Designing a minibinder against a putative pre-16S rRNA nuclease

The target is a putative pre-16S rRNA nuclease from Pseudomonadota, or possibly one domain of it: MPEALPKNIITLLGFDFGLKKIGVAVGKTVTGIASPLQRLDARDGAPQWGSIQQLIAEWQPQLLVVGYPLHMDGSEQEITKAAKRFGNRLAGRFQLPVVWVDERLSSYEAEQYLFGSKKNAQNDKLNLDSISAKLIIEQWLNEYLK

The starting binder has 80 residues: FYRGVRAFLREAMAAGEEAARLVSGELRRRLEEALAEGRRLMRRLEALEDDDDPDMDLTSRSVRTAMRLFALQNRAAEQQ

Here is the predicted structure of the unmutated complex.
């Protein structure tokens, strides 16, 4: 029994919210690496809450991370407001802490990473949203591990 | 909205306080620094009402402080 202090491994789920598709990734503090998961479909901005509930039951995360898509000048756009509402609804439904990652700091680098000449455009499009979710988690974890 | 963040930080601070009593040196110093930050952040979180436009910076700092406390507590457990 851990009469000694217990170990705390934090599992995160990350979301790249979109009106039609939501990229998903999972990460753990022990490795500092996130893996993309199967993206979720959204119907006119309505996320598949049952699928999200299943992911949370499967992975049992302690923290949820949502990308925060701003214009490069810092102004909000339509998707920004929807992403905020999505995060608020995650927190209310699952009572887990939710944080947003400001994608402006890494969005140029993420685009270069995702659109490099090494990528197959067709295959990348199928996984792009979940790769973005992976990068969102890894951006968050980078400060924590350092 | 803040209910989850407060619970997460509170759990991390409890773990960190227990760990700080069991270690010394640099690890204890880091635990005490993170605990002090956690107390400041918790006061701010408790002063806020749940609403539909949360303070994202406060939330991020609170969660990062909690995660740091858990990581330091893991380090303390390994040295015990």
């Amino acid at each position: 029994m851990p009469e000694a202090l217990p170990k705390n491994i934090i599992t995160l789920l990350g979301f790249d919210f979109g009106l039609k598709k939501i990229g998903v990734a999972v990460g753990k503090t022990v490795t500092g690496i996130a893996s993309p998961l199967q993206r979720l479909d959204a119907r006119d901005g309505a996320p598949q809450w049952g699928s999200i509930q299943q992911l949370i039951a499967e992975w049992q995360p302690q923290l949820l991370v949502v990308g925060y898509p701003l214009h490069m000048d810092g102004s909000e756009q339509e998707i920004t407001k929807a992403a905020k509402r999505f995060g608020n609804r995650l927190a209310g439904r699952f009572q887990l802490p939710v944080v947003w990652v400001d994608e402006r700091l890494s969005s140029y680098e993420a685009e270069q990473y995702l659109f490099g000449s090494k990528k197959n455009a067709q295959n990348d499009k199928l996984n792009l949203d979940s790769i973005s979710a992976k990068l969102i988690i890894e951006q968050w974890l980078n400060e924590y591990l350092k | 909205f803040y209910r989850g963040v407060r619970a997460f930080l509170r759990e991390a601070m409890a773990a960190g306080e227990e760990a700080a009593r069991l270690v010394s040196g640099e690890l204890r110093r880091r635990l005490e620094e993170a605990l002090a930050e956690g107390r400041r952040l918790m006061r701010r979180l408790e002063a806020l009402e749940d609403d539909d436009d949360p303070d994202m910076d406060l939330t991020s700092r609170s969660v990062r402080t909690a995660m740091r406390l858990f990581a330091l507590q893991n380090r303390a457990a390994e040295q015990q």

The site combines hydrophobic target strand residues (I10, L63, V98, V99, W100), helical residues such as N88 and W140, and a loop including L5 to N8. The binder meets it mainly through helices 1 and 3. All structures and binding effects here are computed, not measured. Each round mutates the template, meaning the best design so far.

Round 1 makes F1Y and F8I. Binder F1 rests on target A91, V98 and W100, and F8 on target I10 and P97. Do these mutations compromise recognition?

Prediction: Yes, severely. No reliable binding arrangement emerges. An added hydroxyl or a lost ring may disturb hydrophobic packing.

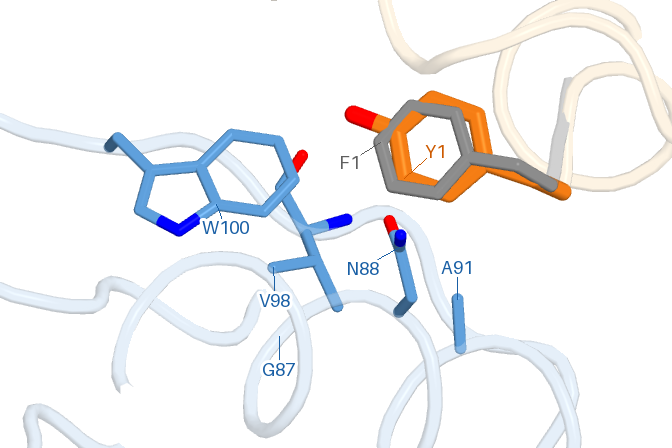
F1Y is overlaid on the template's pose near target A91, V98 and W100, with the old side chain gray, the new orange and target residues blue. Each close-up shows one of several predicted models, with close polar atoms joined by dashes; only those that persist from model to model count as bonds in the text.

Round 2 pairs F8Y with E18P in helix 1, where F8 meets target I10 and P97 and E18 grazes target L5. Does stronger binding result?

Prediction: No, binding weakens greatly. The binder's placement is uncertain. Proline may break the helix, and tyrosine may bring polarity to a nonpolar patch.

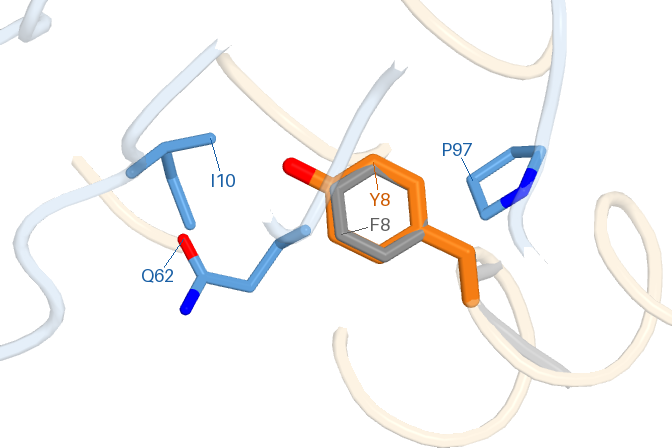
F8Y is overlaid on the template's pose beside target I10, Q62 and P97.

Round 3 makes M67W and N74W in helix 3. M67 touches target W140, while N74 touches target K7 and hydrogen-bonds to the target's N8 backbone. If built, would this variant outbind the template?

Prediction: Probably not; it would fall far short. No dependable complex appears, perhaps because two bulky indoles crowd the interface.

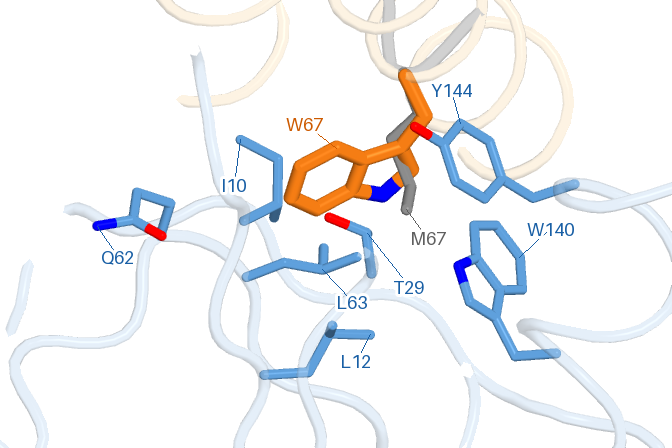
M67W is overlaid on the template's pose near target I10, L63 and W140.

Round 4 makes Q73A and A77Y in helix 3. Q73 hydrogen-bonds to target N8 and the P6 backbone, and A77 touches target L5. Is recognition compromised?

Prediction: No, it is about the same. A73 loses the bonds, Y77 lies against target K7, and binder L22 and N74 stop packing against target L5 and K7, respectively. The new ring contact may offset these losses.

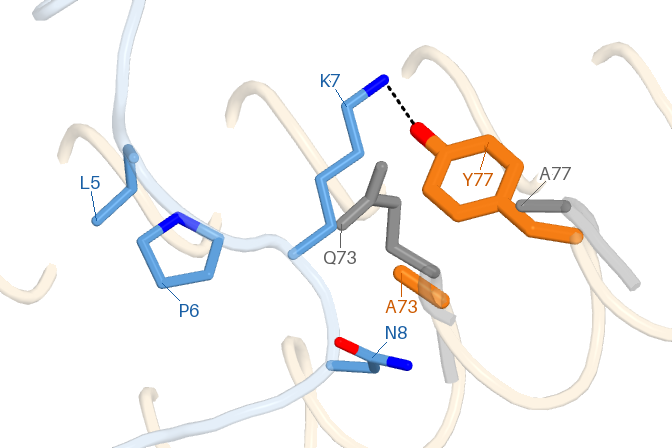
Q73A and A77Y appear with target L5, P6, K7 and N8.

Round 5 combines E18I with T59W in helix 3. E18 only brushes target L5, as T59 does target V98 and V99. Does the pair strengthen binding?

Prediction: No, binding is much weaker. No clear placement is found; tryptophan may be too large beside the target strand.

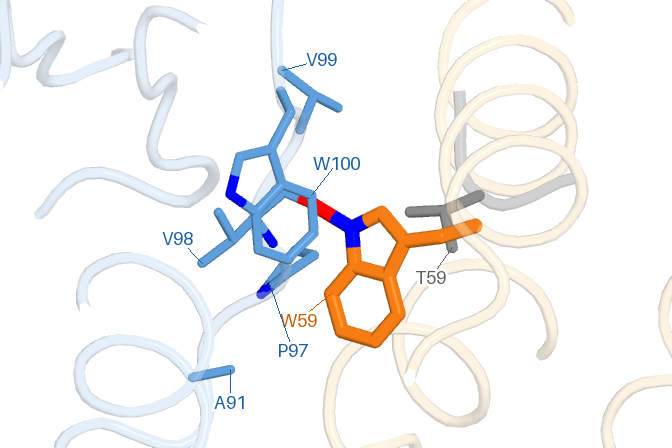
T59W is shown with target V98, V99 and W100.

Round 6 makes E18F and V63W. E18 skims target L5, while binder V63, in helix 3, nestles against target L63, V99 and W140. Would this variant beat the template?

Prediction: Probably not; it would trail badly. Its orientation is unresolved, possibly because an indole cannot fit where valine sits.

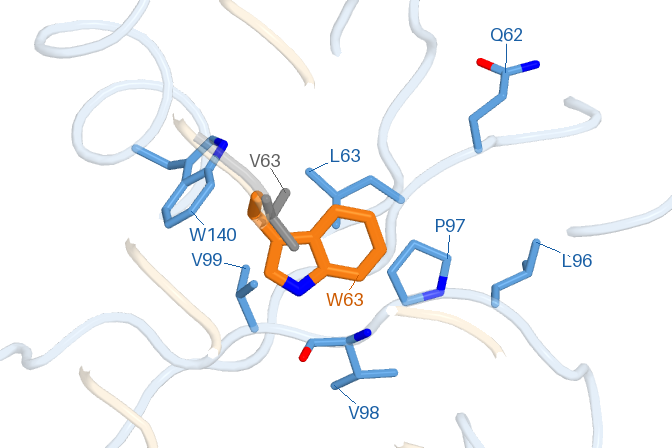
V63W is overlaid on the template's pose among target L63, V99 and W140.

Round 7 tries V63L, facing that same hydrophobic cluster, with A71R, where helix 3 lightly touches target Y144. Does recognition suffer?

Prediction: Yes, greatly. There is no trustworthy pose. Even leucine may be the wrong shape, though the long, charged arginine could equally be responsible.

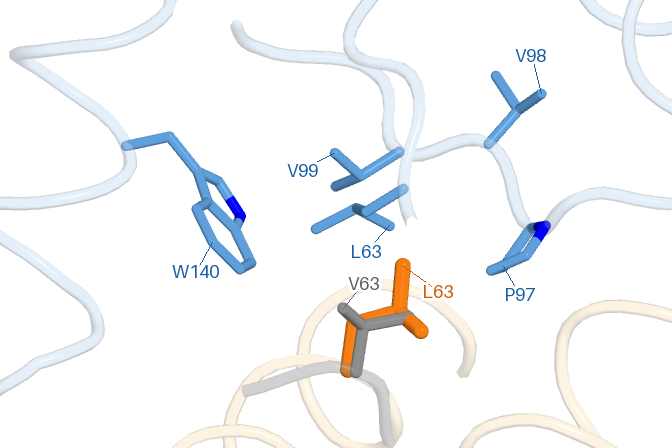
V63L appears with target L63, V99 and W140.

Round 8 makes F8H and S60K. F8 covers target I10 and P97, and S60, in helix 3, grazes target V99 and W140. Is binding stronger than the template's?

Prediction: No, it is far weaker. The complex is poorly defined. Histidine and lysine may both be too polar for these surfaces.

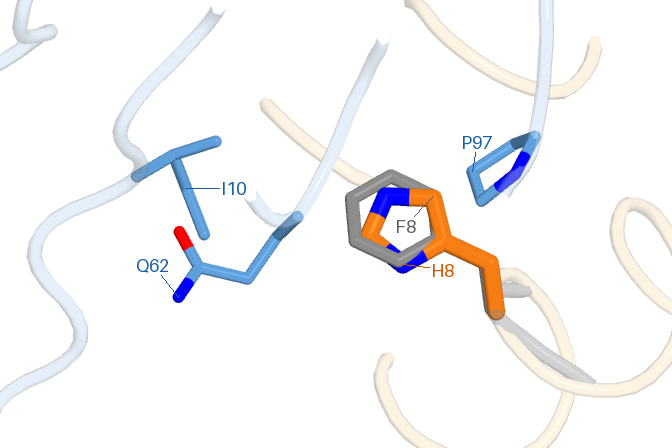
F8H is overlaid on the template's pose near target I10, Q62 and P97.

Round 9 makes R64F and M67I, replacing two helix 3 residues that lean on target W140. If built, would it bind better?

Prediction: Probably not; it would do much worse. No convincing arrangement emerges. Both replacements are hydrophobic, so shape or the lost charge may matter.

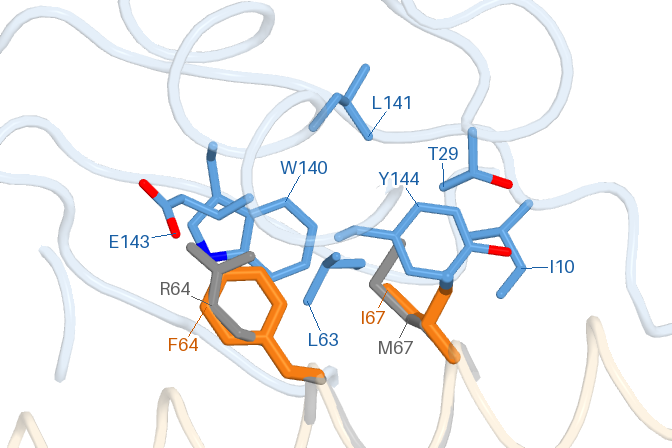
R64F and M67I are shown with target I10, W140, E143 and Y144.

Round 10 pairs R64F with P54N. R64 contacts target W140, and loop residue P54 contacts target N88 and W100. Do they compromise recognition?

Prediction: Yes, severely. Placement is again uncertain. Two poor results cast suspicion on R64F, but neither isolates it.

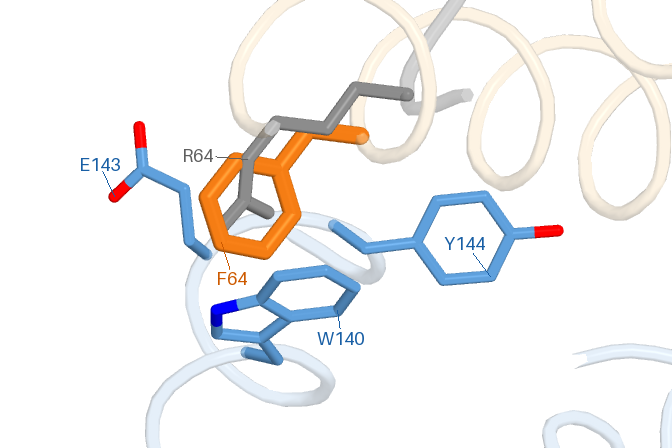
R64F appears beside target W140, E143 and Y144.

Round 11 makes F1G and Q73N. F1, at the binder's terminus, lies on target A91, V98 and W100; Q73 bonds to target P6 and N8. Does stronger binding result?

Prediction: Yes, much stronger, and this variant becomes the template. G1 merely brushes target N88, A91 and G92, and N73 keeps only the bond to the target's P6 backbone. These reduced contacts do not explain the gain, although removing the ring might let the binder settle better.

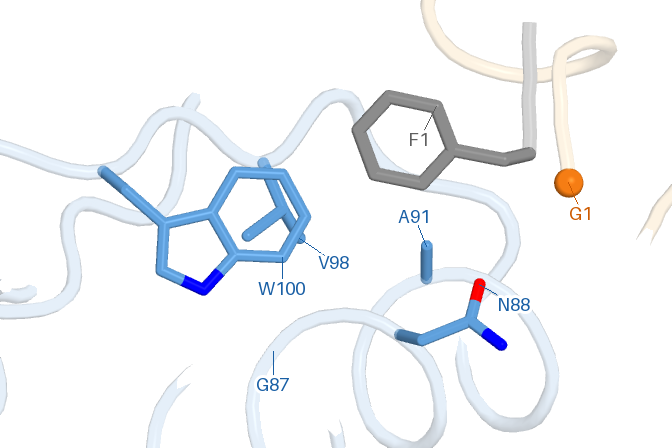
F1G is shown with target N88, A91, V98 and W100.

Round 12 makes P54L and N73Q, restoring glutamine. P54 touches target N88 and W100, and N73 bonds to the target's P6 backbone. Would this variant beat the template?

Prediction: Most likely, yes, and both mutations carry forward. L54 packs against target A91 and W100, its backbone hydrogen-bonding to target N88, while Q73 regains target N8. Binder Q80 bonds to the target's L5 backbone, and D53 trades a salt bridge with target K84 for contact with N88. Leucine may fill space vacated by F1, though either mutation could contribute.

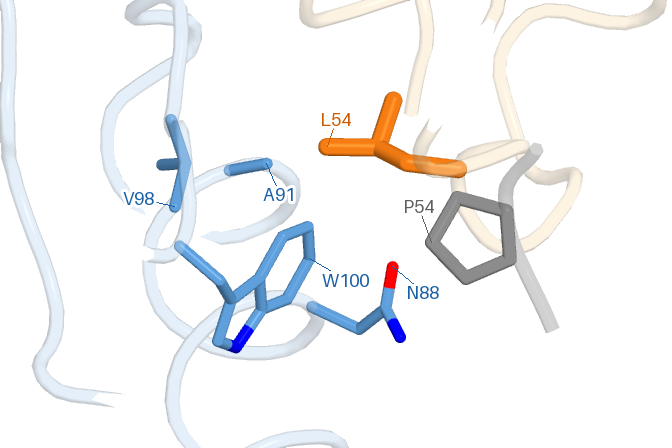
P54L appears with target N88, A91 and W100.

Round 13 makes F8Y and A77M. F8 now contacts target I10, Q62 and P97, and A77 touches target L5. Is recognition compromised?

Prediction: Yes, greatly. The binder shifts, Y8 meets target I9, and M77 has no lasting partner. Helix 3 gains contacts with target W100 and E143, but helix 1 loses target L5 and P97. The larger side chains may not fit the earlier arrangement.

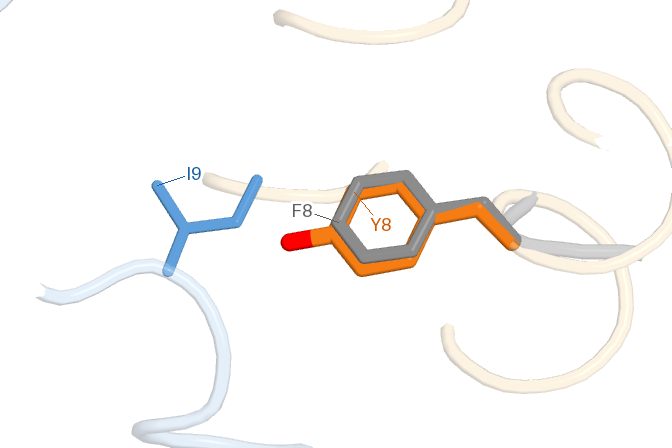
F8Y is shown near target I9, with the template superimposed on the variant's pose.

Round 14 makes L54E and M67Y. L54 engages target N88, A91 and W100, and M67 lies against target I10 and W140. Do they strengthen binding?

Prediction: No, binding weakens sharply. In a different pose, E54 only grazes target N88, while Y67 meets target P6, K7, I9 and Y144 and bonds to the P6 backbone. A carboxylate probably suits leucine's hydrophobic patch poorly, and tyrosine may need more room than methionine.

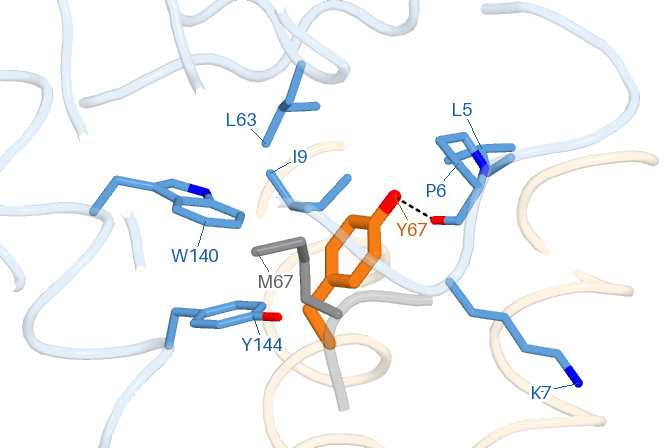
M67Y appears among target P6, K7, I9 and Y144.

Round 15 makes R3N and G4M in helix 1. R3 rests on target Q95, and G4 skims target Q95, L96 and P97. If built, would it outbind the template?

Prediction: Probably not; it would fall far short. N3 disengages and M4 presses on target Q95 and L96, while binder V5, F8 and E18 lose target P97, Q62 and L5, respectively. Methionine may wedge the helix away.

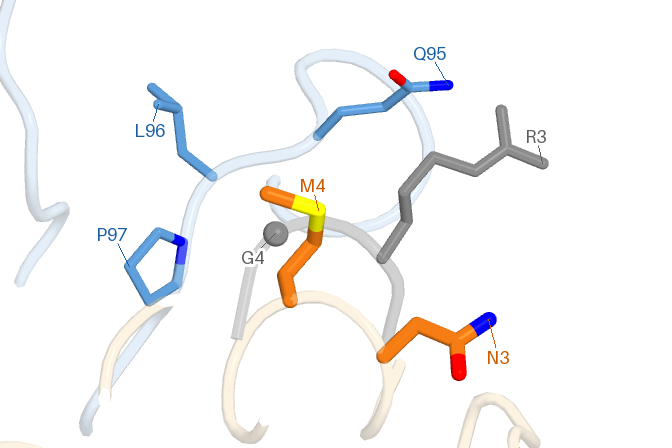
R3N and G4M are shown with target Q95, L96 and P97.

Round 16 makes M13I in helix 1 and R61E in helix 3. Neither original residue consistently touches the target. Does recognition suffer?

Prediction: No, it is essentially unaffected, and the template stays. Neither replacement makes lasting contact, which probably explains the tolerance.

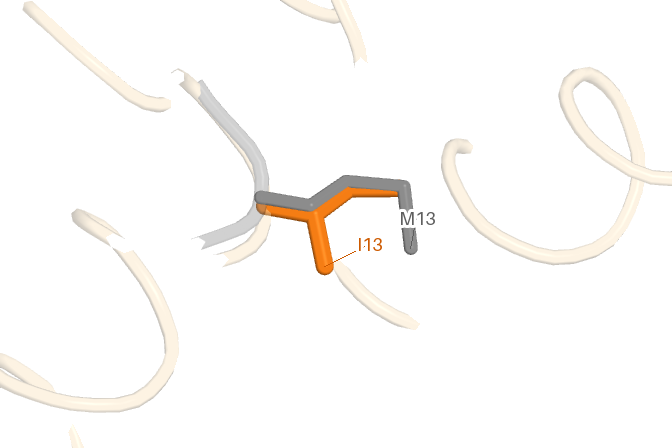
M13I is shown with no target residue near enough to draw.

Round 17 makes R64T and E78Q in helix 3. R64 now forms a salt bridge with target E143 and both packs against and hydrogen-bonds to target Y144; E78 forms a salt bridge with target K7. Does stronger binding result?

Prediction: No, binding roughly matches the template's. T64 keeps only the packing with target Y144, and Q78 disengages. The salt bridges may add little, as is common where water competes.

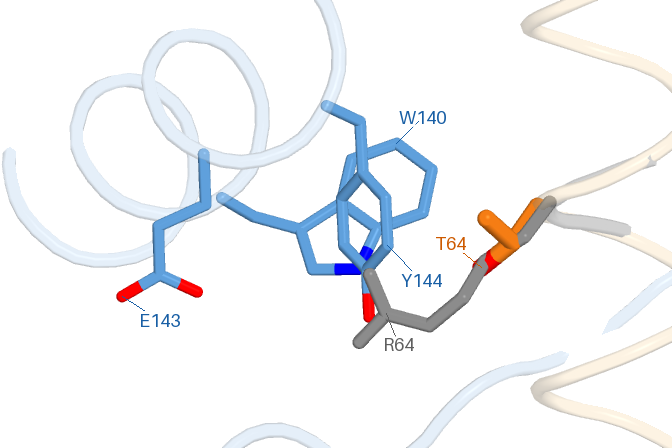
R64T appears beside target W140, E143 and Y144.

Round 18 makes E18L and R64I. E18 rests on target L5, and R64 engages target E143 and Y144. Would this variant beat the template?

Prediction: Probably not; they would be about even, so the template stays. L18 touches target L5 and I64 touches target Y144, suggesting that aliphatic packing suffices at both positions.

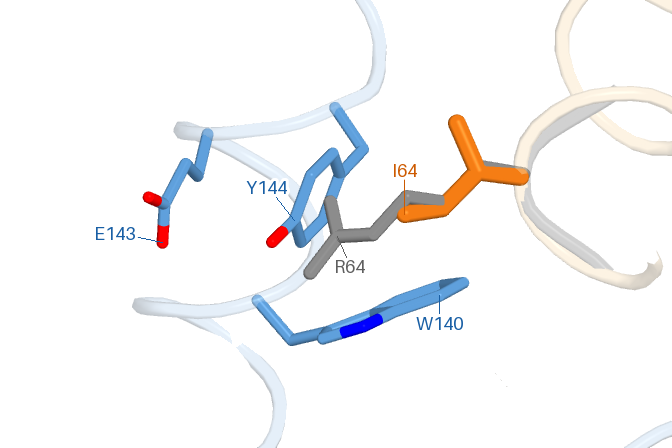
R64I is shown with target W140, E143 and Y144.

The best design comes from round 12, differs from the start by F1G and P54L, and is predicted to bind far better, with a confidently modelled interface: GYRGVRAFLREAMAAGEEAARLVSGELRRRLEEALAEGRRLMRRLEALEDDDDLDMDLTSRSVRTAMRLFALQNRAAEQQ

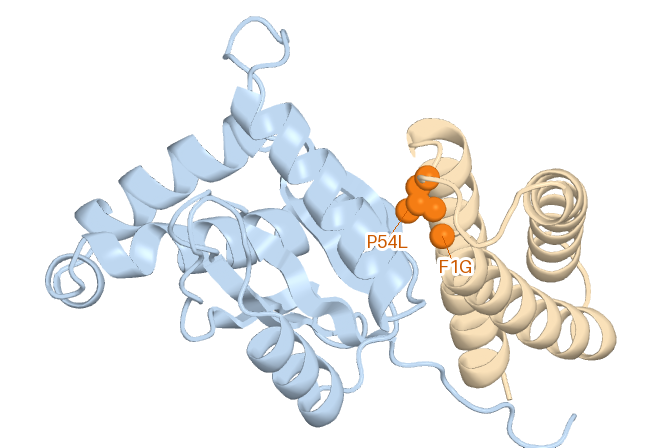
The final complex shows the target in pale blue and the binder in pale orange, with side chains changed from the start as orange spheres.

The predictions favor closely fitted hydrophobic side chains: F8 against target I10 and P97, V63 against target L63, V99 and W140, and M67 against target I10 and W140. Around target W100, they favor binder L54 and M56, with glycine at position 1. Binder Q73, N74 and Q80 supply amide hydrogen bonds to the target's N-terminal loop, although those of Q73 appear replaceable, as do the salt bridges of R64 and E78.

The predictions disfavor replacing binder F8, adding bulk at positions 4, 59 or 63, and placing aromatic rings at 64 or 67, a polar or charged residue at 54, or proline within helix 1. Because every mutation comes with a partner, each of these cautions remains an inference.